Client: An arginine on a helix of Burkholderia lata acylphosphatase meets both chains of my antibody Fv.

The target is: MSRNELDERIETYYVRVRGVVQGVGFRHATVREAHALKLRGWVANLEDGTVEAMIQGSGAQIDRMLAWLRHGPPAARVTEVTFEERQTERRFERFQQQ

The starting design is: VH: QVQLQESGPGLVKPSETLSLTCTVSGFSITLDEWHWVRQAPGKGLEWLGVITLRGRAYYNTPFTSRLTISVDTSKNQFSLKLSSVTAADTAVYYCARGRESNGFHWGQGTLVTVSS VL: EIVLTQSPDFQSVTPKEKVTITCRASQSVGSRFHWYQQKPDQSPKLLIKHASTLDSGIPSRFSGSGSGTDFTLTINSLEAEDAATYYCQQEDYFPFTFGQGTKLEIK

The two are predicted to dock like this:
Amino acid sequence: MSRNELDERIETYYVRVRGVVQGVGFRHATVREAHALKLRGWVANLEDGTVEAMIQGSGAQIDRMLAWLRHGPPAARVTEVTFEERQTERRFERFQQQ
Amino acid sequence: QVQLQESGPGLVKPSETLSLTCTVSGFSITLDEWHWVRQAPGKGLEWLGVITLRGRAYYNTPFTSRLTISVDTSKNQFSLKLSSVTAADTAVYYCARGRESNGFHWGQGTLVTVSS
Amino acid sequence: EIVLTQSPDFQSVTPKEKVTITCRASQSVGSRFHWYQQKPDQSPKLLIKHASTLDSGIPSRFSGSGSGTDFTLTINSLEAEDAATYYCQQEDYFPFTFGQGTKLEIK
């Protein structure tokens, strides 16, 4: 088993995105990107102006998503992406805007 | 402006370990993905691997047993170690900044020759 | 692994003519498909990102098109300075891969 094959496990990450990220189509674009990457979970706005998400899928697809979130849609200006693994038995069935 | 500079020995003996460092200036290494790519003389580009935002490395299939990519955040550097080299590993080695949606930003490249 | 196959491998071309280079992926890829130009003794230079978007500073005679498995780079009126080797790349799925290259020379 190669080191790359270890990323086939299902992982769950909580993500926070800071910057000019609300009112710029961020959540909608995140849903579209998550569907393209076959990730599950959700994305939401927080009252402090940030965006939060829960993303679930293979390690490789999570890494592709984190790289995308670092830039976001064209109208956004992302200044920081933070992420933390969450241990959960929950399996999301889709990726939804909340 | 972001600059990448490869450094390391230009000559490595067969069976030894090829070791290169890429020094990143003008940008924090923790904020993007970083790649190694090589090009044998007269040949095409060969992607070797990446270290991602989470610090996880992914390697091209032929190199999974011999290649290690690592990062030193305190020095803003990332490195490549390729073990058990042969003449087939002679190439120009490039480090690159992986702007995920925007393609690679490349260093200048450094030639490494594997010879006795 | 997604294999990218370019065509042609080599082409000798006359200035001012239109040049077309194709790249076929062995499986469908997403939007993270790019073209690079590499001149002798230089690092590769990004030309086209996301199949069709010119990178900053790239002359408008370059264009890209395609999706899925079939991609095309076009140089509409070749200049002498365009003699180089051209590579396609996908970065949607690990391992990331490059095409084998297409070398353009001036007649």
């Amino acid at each position: 088993m190669s080191r790359n094959e270890l990323d086939e496990r299902i992982e769950t990450y909580y993500v926070r995105v800071r910057g000019v990220v609300q009112g710029v189509g961020f959540r909608h674009a995140t849903v579209r990107e998550a569907h393209a990457l076959k990730l599950r979970g959700w994305v939401a706005n927080l009252e402090d102006g940030t965006v939060e998400a829960m993303i679930q899928g293979s390690g490789a697809q999570i890494d592709r998503m984190l790289a995308w979130l670092r830039h976001g849609p064209p109208a956004a200006r992302v200044t920081e992406v933070t992420f933390e693994e969450r241990q959960t038995e929950r399996r999301f069935e889709r990726f939804q805007q909340q | 402006q972001v600059q990448l500079q490869e450094s390391g020995p230009g000559l490595v003996k067969p069976s030894e370990t090829l070791s290169l460092t890429c020094t990143v200036s003008g940008f924090s290494i923790t904020l993007d993905e970083w790649h190694w790519v090589r090009q044998a003389p007269g040949k095409g580009l060969e992607w070797l691997g990446v270290i991602t935002l989470r610090g996880r490395a992914y390697y091209n299939t032929p190199f999974t047993s011999r290649l290690t990519i690592s990062v030193d955040t305190s020095k803003n550097q990332f490195s490549l170690k390729l073990s058990s080299v042969t003449a087939a590993d002679t190439a120009v080695y490039y480090c690159a900044r992986g702007r995920e949606s925007n393609g690679f930003h490349w260093g200048q490249g450094t030639l490494v020759t594997v010879s006795s | 692994e997604i294999v990218l196959t370019q065509s042609p491998d080599f082409q000798s071309v006359t200035p001012k003519e239109k040049v077309t280079i194709t790249c076929r992926a062995s499986q469908s890829v997403g939007s993270r498909f790019h073209w690079y130009q590499q001149k002798p003794d230089q690092s590769p230079k990004l030309l086209i990102k996301h199949a069709s978007t010119l990178d900053s500073g790239i002359p408008s005679r370059f264009s890209g098109s395609g999706s899925g498995t079939d991609f095309t780079l076009t140089i509409n009126s070749l200049e002498a300075e365009d003699a180089a080797t051209y590579y396609c790349q996908q970065e949607d799925y690990f391992p990331f891969t490059f095409g084998q290259g297409t070398k353009l020379e001036i007649k």

Consultant: That is Arg64, which forms a salt bridge with VH Glu33 and lies against VL Phe94 and VL Phe96. All structures and binding effects here are computed predictions, not measurements. Numbering is sequential along each chain, and residues without VH or VL belong to the target. Each variant is built on and compared with the template, the best design so far.

Client: What does VH S101Y/VL R32D do?

Consultant: Predicted affinity falls sharply. VH Ser101 has no steady contact, but VL Arg32 pairs with target Glu33, which aspartate might repel. No reliable pose emerges to check that.

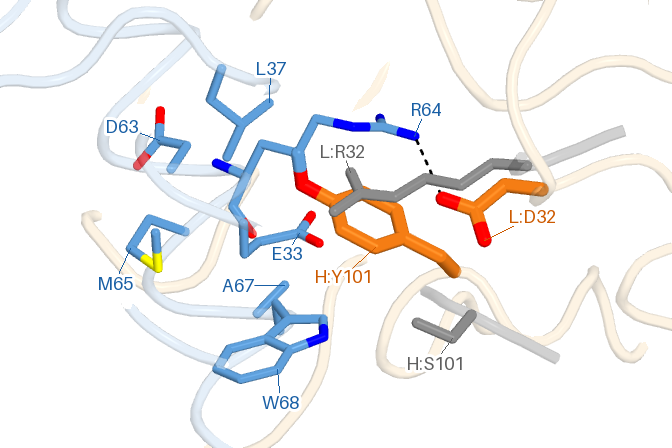
VH S101Y/VL R32D near target Glu33 and Arg64, with old side chains gray, new ones orange and target residues blue. The close-ups each come from a single predicted structure, whose polar contacts are dashed; a bond that most other predictions lack is treated as absent in the text.

Client: And VH R56N/VL E91T?

Consultant: It ranks slightly lower. VH Asn56 trades salt bridges to Asp7 and Glu11 for hydrogen bonds to Arg3 and Asp63, while VL Thr91 keeps the backbone bond to Arg64.

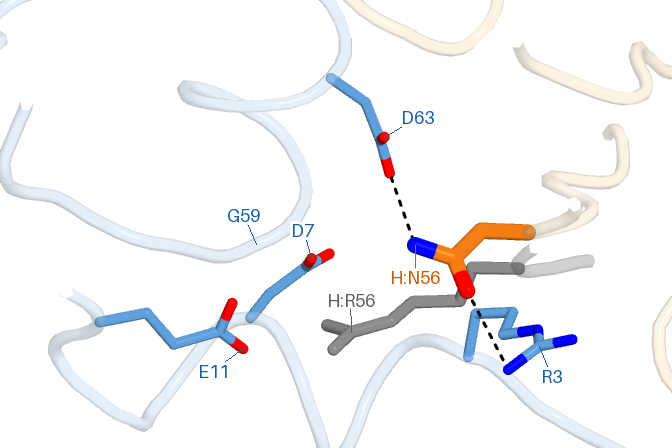
VH R56N with Arg3, Asp7, Glu11 and Asp63.

Client: What about VH R54W/Y58W?

Consultant: That is expected to hurt. Both tryptophans find contacts, but VH Arg54's salt bridges to Glu11 and Asp63 and its hydrogen bond to Tyr13 disappear. This acidic patch probably prefers a positive charge.

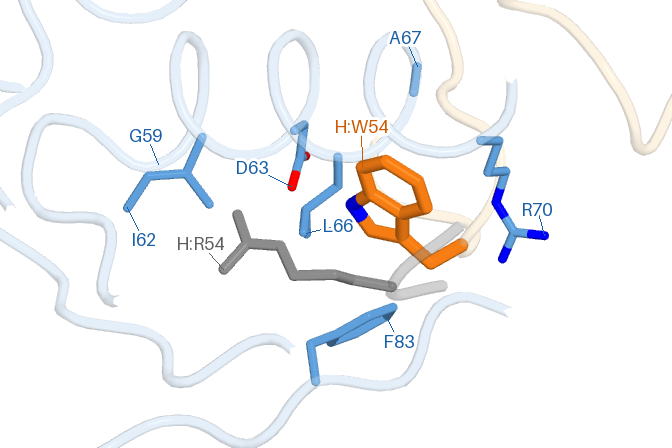
VH R54W beside Asp63, Leu66 and Ala67.

Client: VH E33D/T52G?

Consultant: It is predicted to impair binding severely, with no dependable pose. The shorter residues may forfeit VH Glu33's bridge to Arg64 and VH Thr52's hydrogen bond to Asp63.

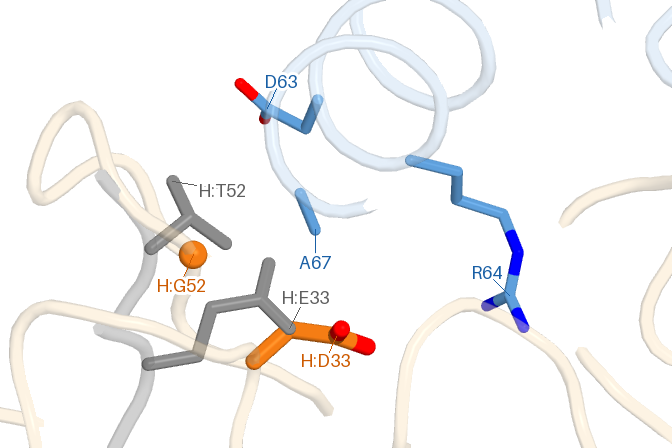
VH E33D/T52G with Asp63, Arg64 and Ala67.

Client: How does VL G30D/R32Y fare?

Consultant: It ranks far lower and cannot be placed with confidence. VL Gly30 has no stable contact, so suspicion again falls on losing VL Arg32's bridge to target Glu33, though neither substitution is isolated.

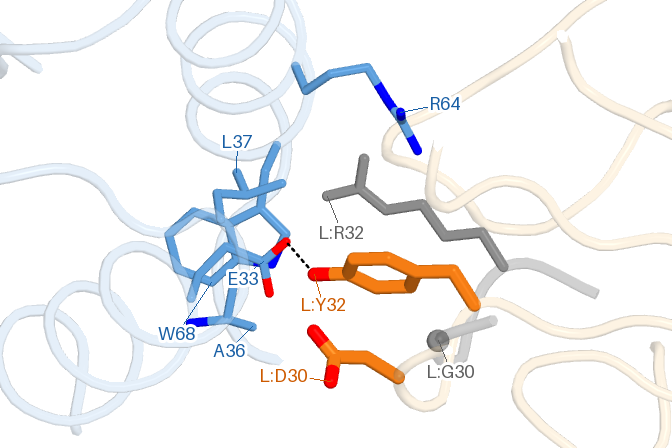
VL G30D/R32Y near target Glu33, Leu37 and Arg64.

Client: VL E91G alone?

Consultant: Predicted affinity rises greatly, making this the template. The glutamate bonds to Arg64 only through its backbone, and glycine just grazes that residue. Contacts don't explain the gain; removing the side chain may relieve crowding or an unfavorable buried charge.

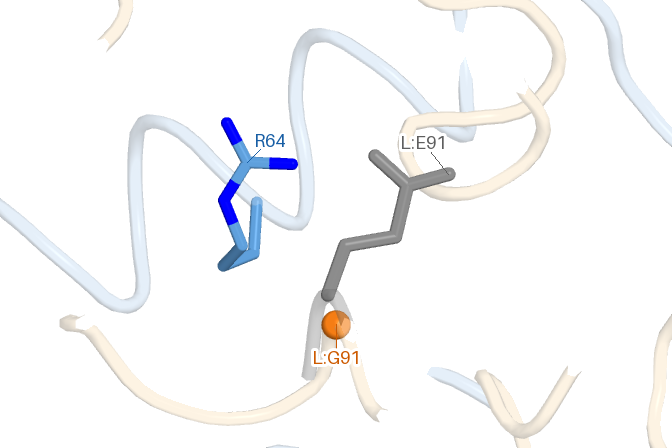
VL E91G beside Arg64.

Client: VH E33M/S101P?

Consultant: This is expected to help, and both substitutions carry forward. VH Met33 replaces the salt bridge with packing against Arg64, still touching Ala67, while VH Pro101 brushes target Glu33 and Trp68. Methionine may suit the helix's nonpolar atoms, and proline may steady CDR-H3.

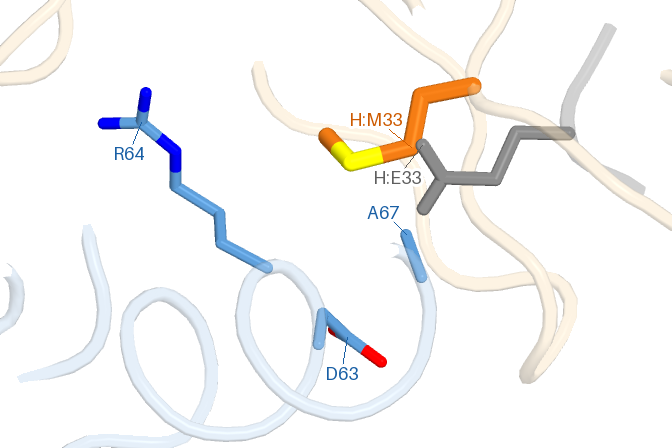
VH E33M with Asp63, Arg64 and Ala67.

Client: Then VH P101S/VL F33L?

Consultant: Predicted affinity falls. Serine loses proline's light touch on Trp68 and perhaps its stiffness. VL residue 33 makes no steady target contact either way.

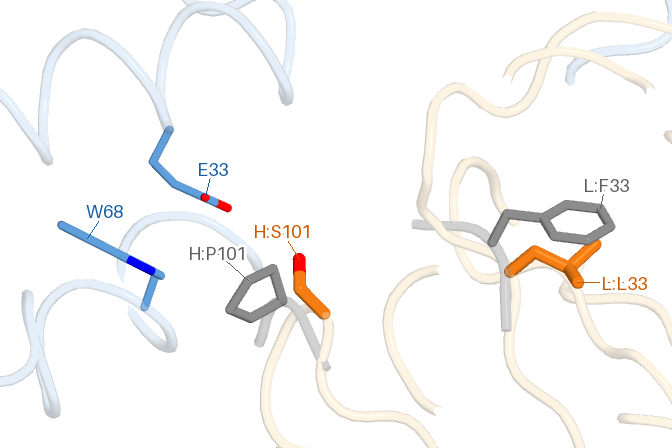
VH P101S/VL F33L with target Glu33 and Trp68.

Client: What of VH T52G by itself?

Consultant: Predicted binding is about unchanged. The hydrogen bond to Asp63 goes, but VH Met33 now rests against that residue, possibly compensating. The template stays.

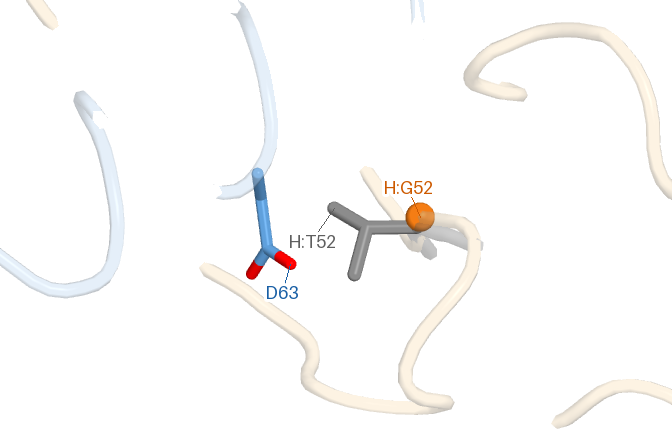
VH T52G beside Asp63.

Client: VH R99I/VL D92Y?

Consultant: It is predicted to diminish binding slightly. Isoleucine still meets His71 and tyrosine adds a hydrogen bond to Lys38, but VH Leu31 loses its backbone bond to His71.

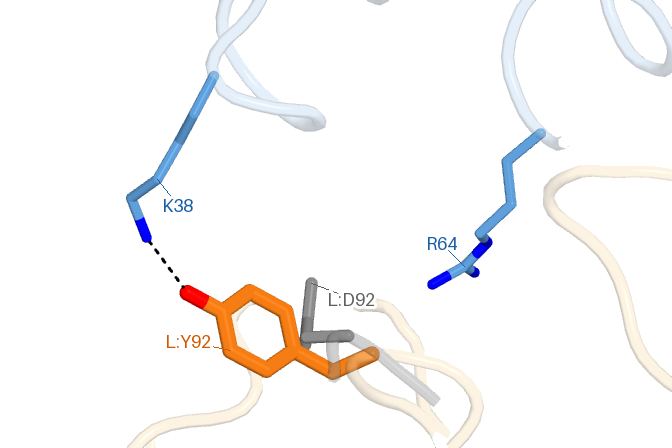
VL D92Y with Lys38 and Arg64.

Client: And VH E100D/VL D92Q?

Consultant: That ranks about level and is not kept. VH Asp100 retains the salt bridge to Arg64 while giving up packing on the helix, and VL Gln92 reaches Ala36's backbone.

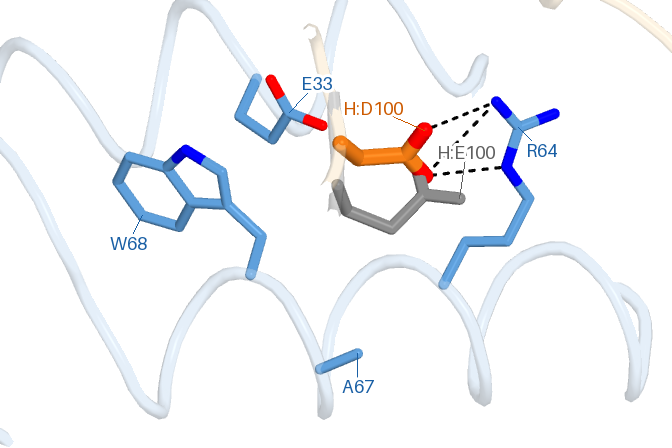
VH E100D among target Glu33, Arg64, Ala67 and Trp68.

Client: How about VL G91D/D92W?

Consultant: The pair is expected to hurt. Both backbones still bond to Arg64, and tryptophan leans on Ala36. Restoring an acid at VL position 91 may bring back glutamate's penalty.

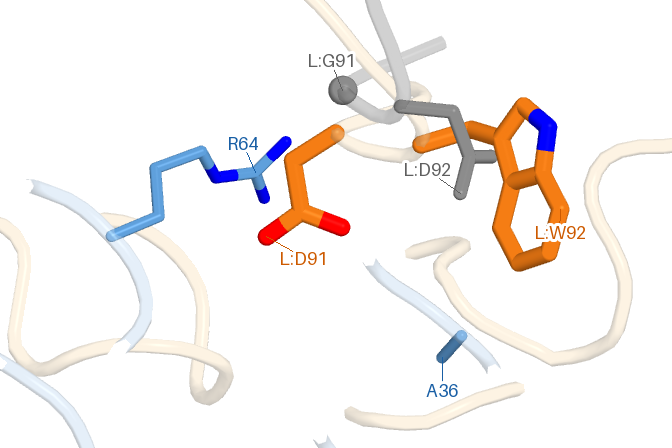
VL G91D/D92W with Ala36 and Arg64.

Client: VH L53I/Y58H?

Consultant: It ranks lower. Isoleucine adds contact with Leu66. Histidine bonds to Asp7 and Asp63 but loses tyrosine's hydrogen bonds to the Gly59 and Ala60 backbone, perhaps for lack of reach.

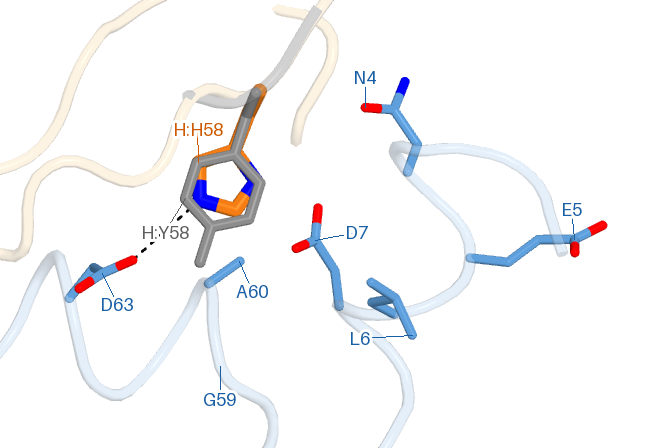
VH Y58H with Asp7, Gly59, Ala60 and Asp63.

Client: VH Y59T/VL D92W?

Consultant: This is predicted to impair binding. Threonine keeps contact with Asn4 but loses Arg3, while tryptophan spreads over Ala36, Leu37 and Lys38. The contacts offer no clear cause.

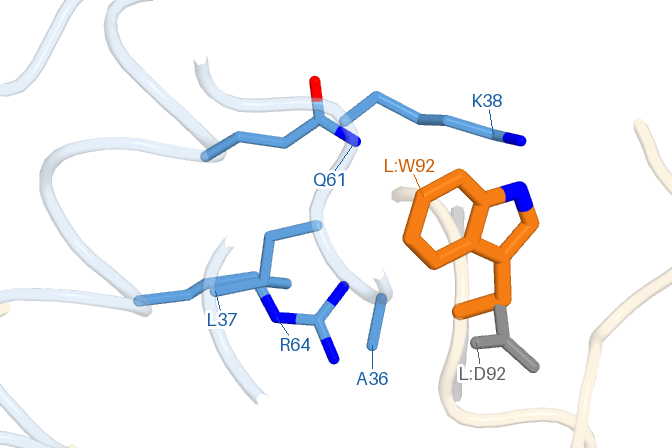
VL D92W near Ala36, Leu37 and Lys38.

Client: What happens with VH P101K/VL F94M?

Consultant: Predicted affinity falls steeply, despite lysine's new salt bridge to target Glu33. Methionine scarcely reaches Ala60 and Arg64, where the phenylalanine ring sits. Losing the ring, the proline or both could be responsible.

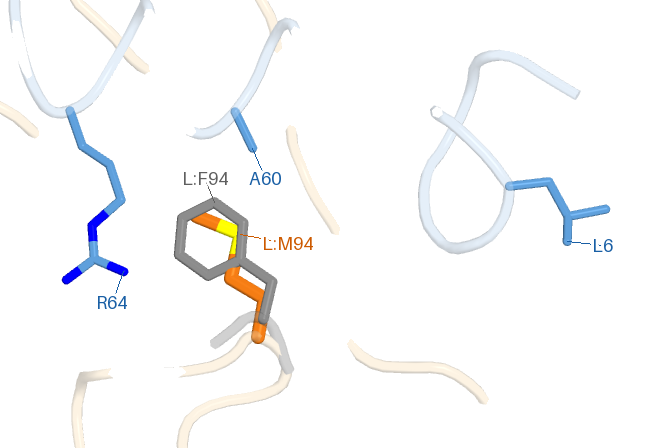
VL F94M with Ala60 and Arg64.

Client: VH T52G/VL F33L?

Consultant: Together they are predicted to boost binding slightly, and become the template. Threonine's bond to Asp63 goes, and neither new residue steadily touches the target. The effect is presumably indirect: VH Leu53 meets Phe83, and VL Asp92 forms a salt bridge with Lys38.

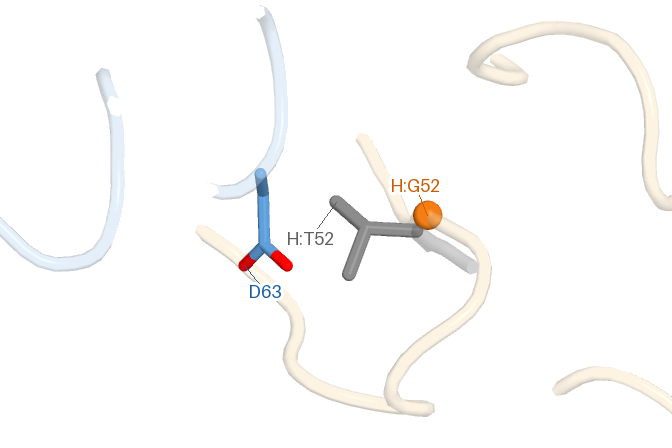
VH T52G near Asp63.

Client: VL D92S/Y93T?

Consultant: Predicted affinity holds about steady, so the template stands. Serine drops the Lys38 bridge but keeps the backbone bond to Arg64, suggesting that bridge is dispensable. VL residue 93 only skims the target in either form.

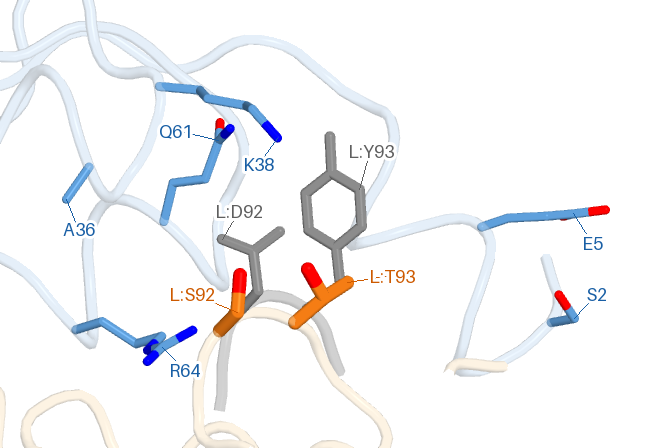
VL D92S/Y93T with Lys38, Gln61 and Arg64.

Client: And VH M33F?

Consultant: It is expected to hurt badly. Phenylalanine touches Asp63, Arg64 and Ala67 just as methionine does, but the bulky, rigid ring may shift its neighbors: VH Leu31's backbone bond to His71 is lost.

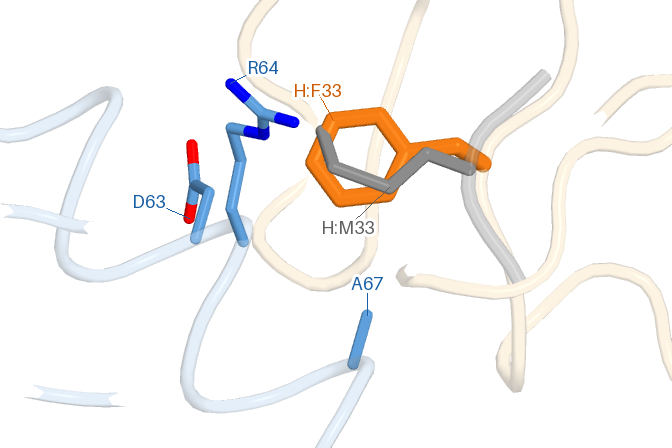
VH M33F against Asp63, Arg64 and Ala67.

Client: VH R56N/VL Y93W?

Consultant: It ranks about the same and is not adopted. Asparagine gives up the Glu11 bridge but escapes Arg9's like charge and bonds to Asp63, while tryptophan settles against Lys38 and Gln61. These changes may cancel.

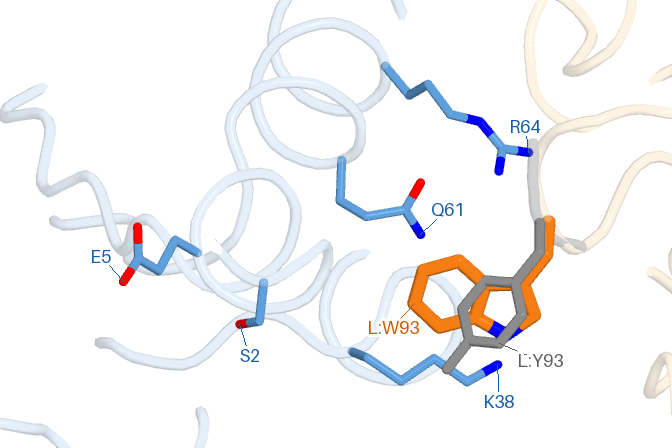
VL Y93W with Lys38 and Gln61.

Client: Which design comes out best?

Consultant: The one carrying VH E33M/T52G/S101P and VL F33L/E91G, which ranks far higher than the start and has a confidently modelled interface.

Its sequence is: VH: QVQLQESGPGLVKPSETLSLTCTVSGFSITLDMWHWVRQAPGKGLEWLGVIGLRGRAYYNTPFTSRLTISVDTSKNQFSLKLSSVTAADTAVYYCARGREPNGFHWGQGTLVTVSS VL: EIVLTQSPDFQSVTPKEKVTITCRASQSVGSRLHWYQQKPDQSPKLLIKHASTLDSGIPSRFSGSGSGTDFTLTINSLEAEDAATYYCQQGDYFPFTFGQGTKLEIK

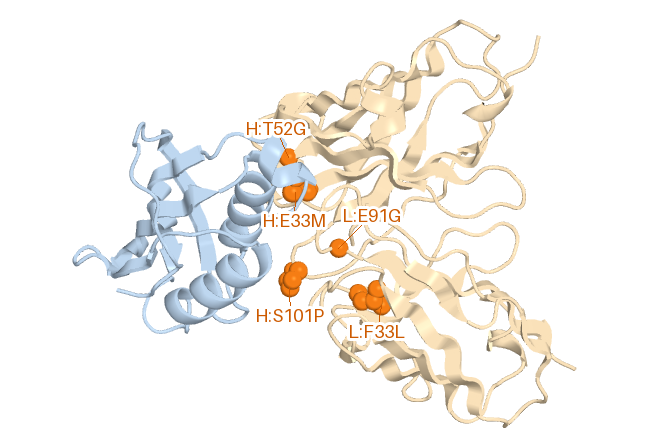
The final complex, with the target pale blue, the binder pale orange and side chains that differ from the start as orange spheres.

Client: So what does this target want from a binder?

Consultant: The predictions favor surrounding Arg64 with aromatic rings from VL Phe94 and VL Phe96, an acid at VH position 100, and backbone hydrogen bonds from VL positions 91 and 92. The clearest preferences, each isolated by a single substitution, are glycine over glutamate at VL position 91 and flexible methionine over phenylalanine at VH position 33.

Paired substitutions suggest, less firmly, keeping VH Arg54 for Glu11 and Asp63, VH Tyr58 for the Gly59 and Ala60 backbone, VL Arg32 for target Glu33, and VH Pro101. VH positions 52 and 56 and VL position 93 appear tolerant.

The predictions disfavor an acid at VL position 91 and large aromatics at VH positions 33 and 54 or VL position 92. Extra contacts at the rim do not reliably raise predicted affinity, so the fit around Asp63 and Arg64 comes first.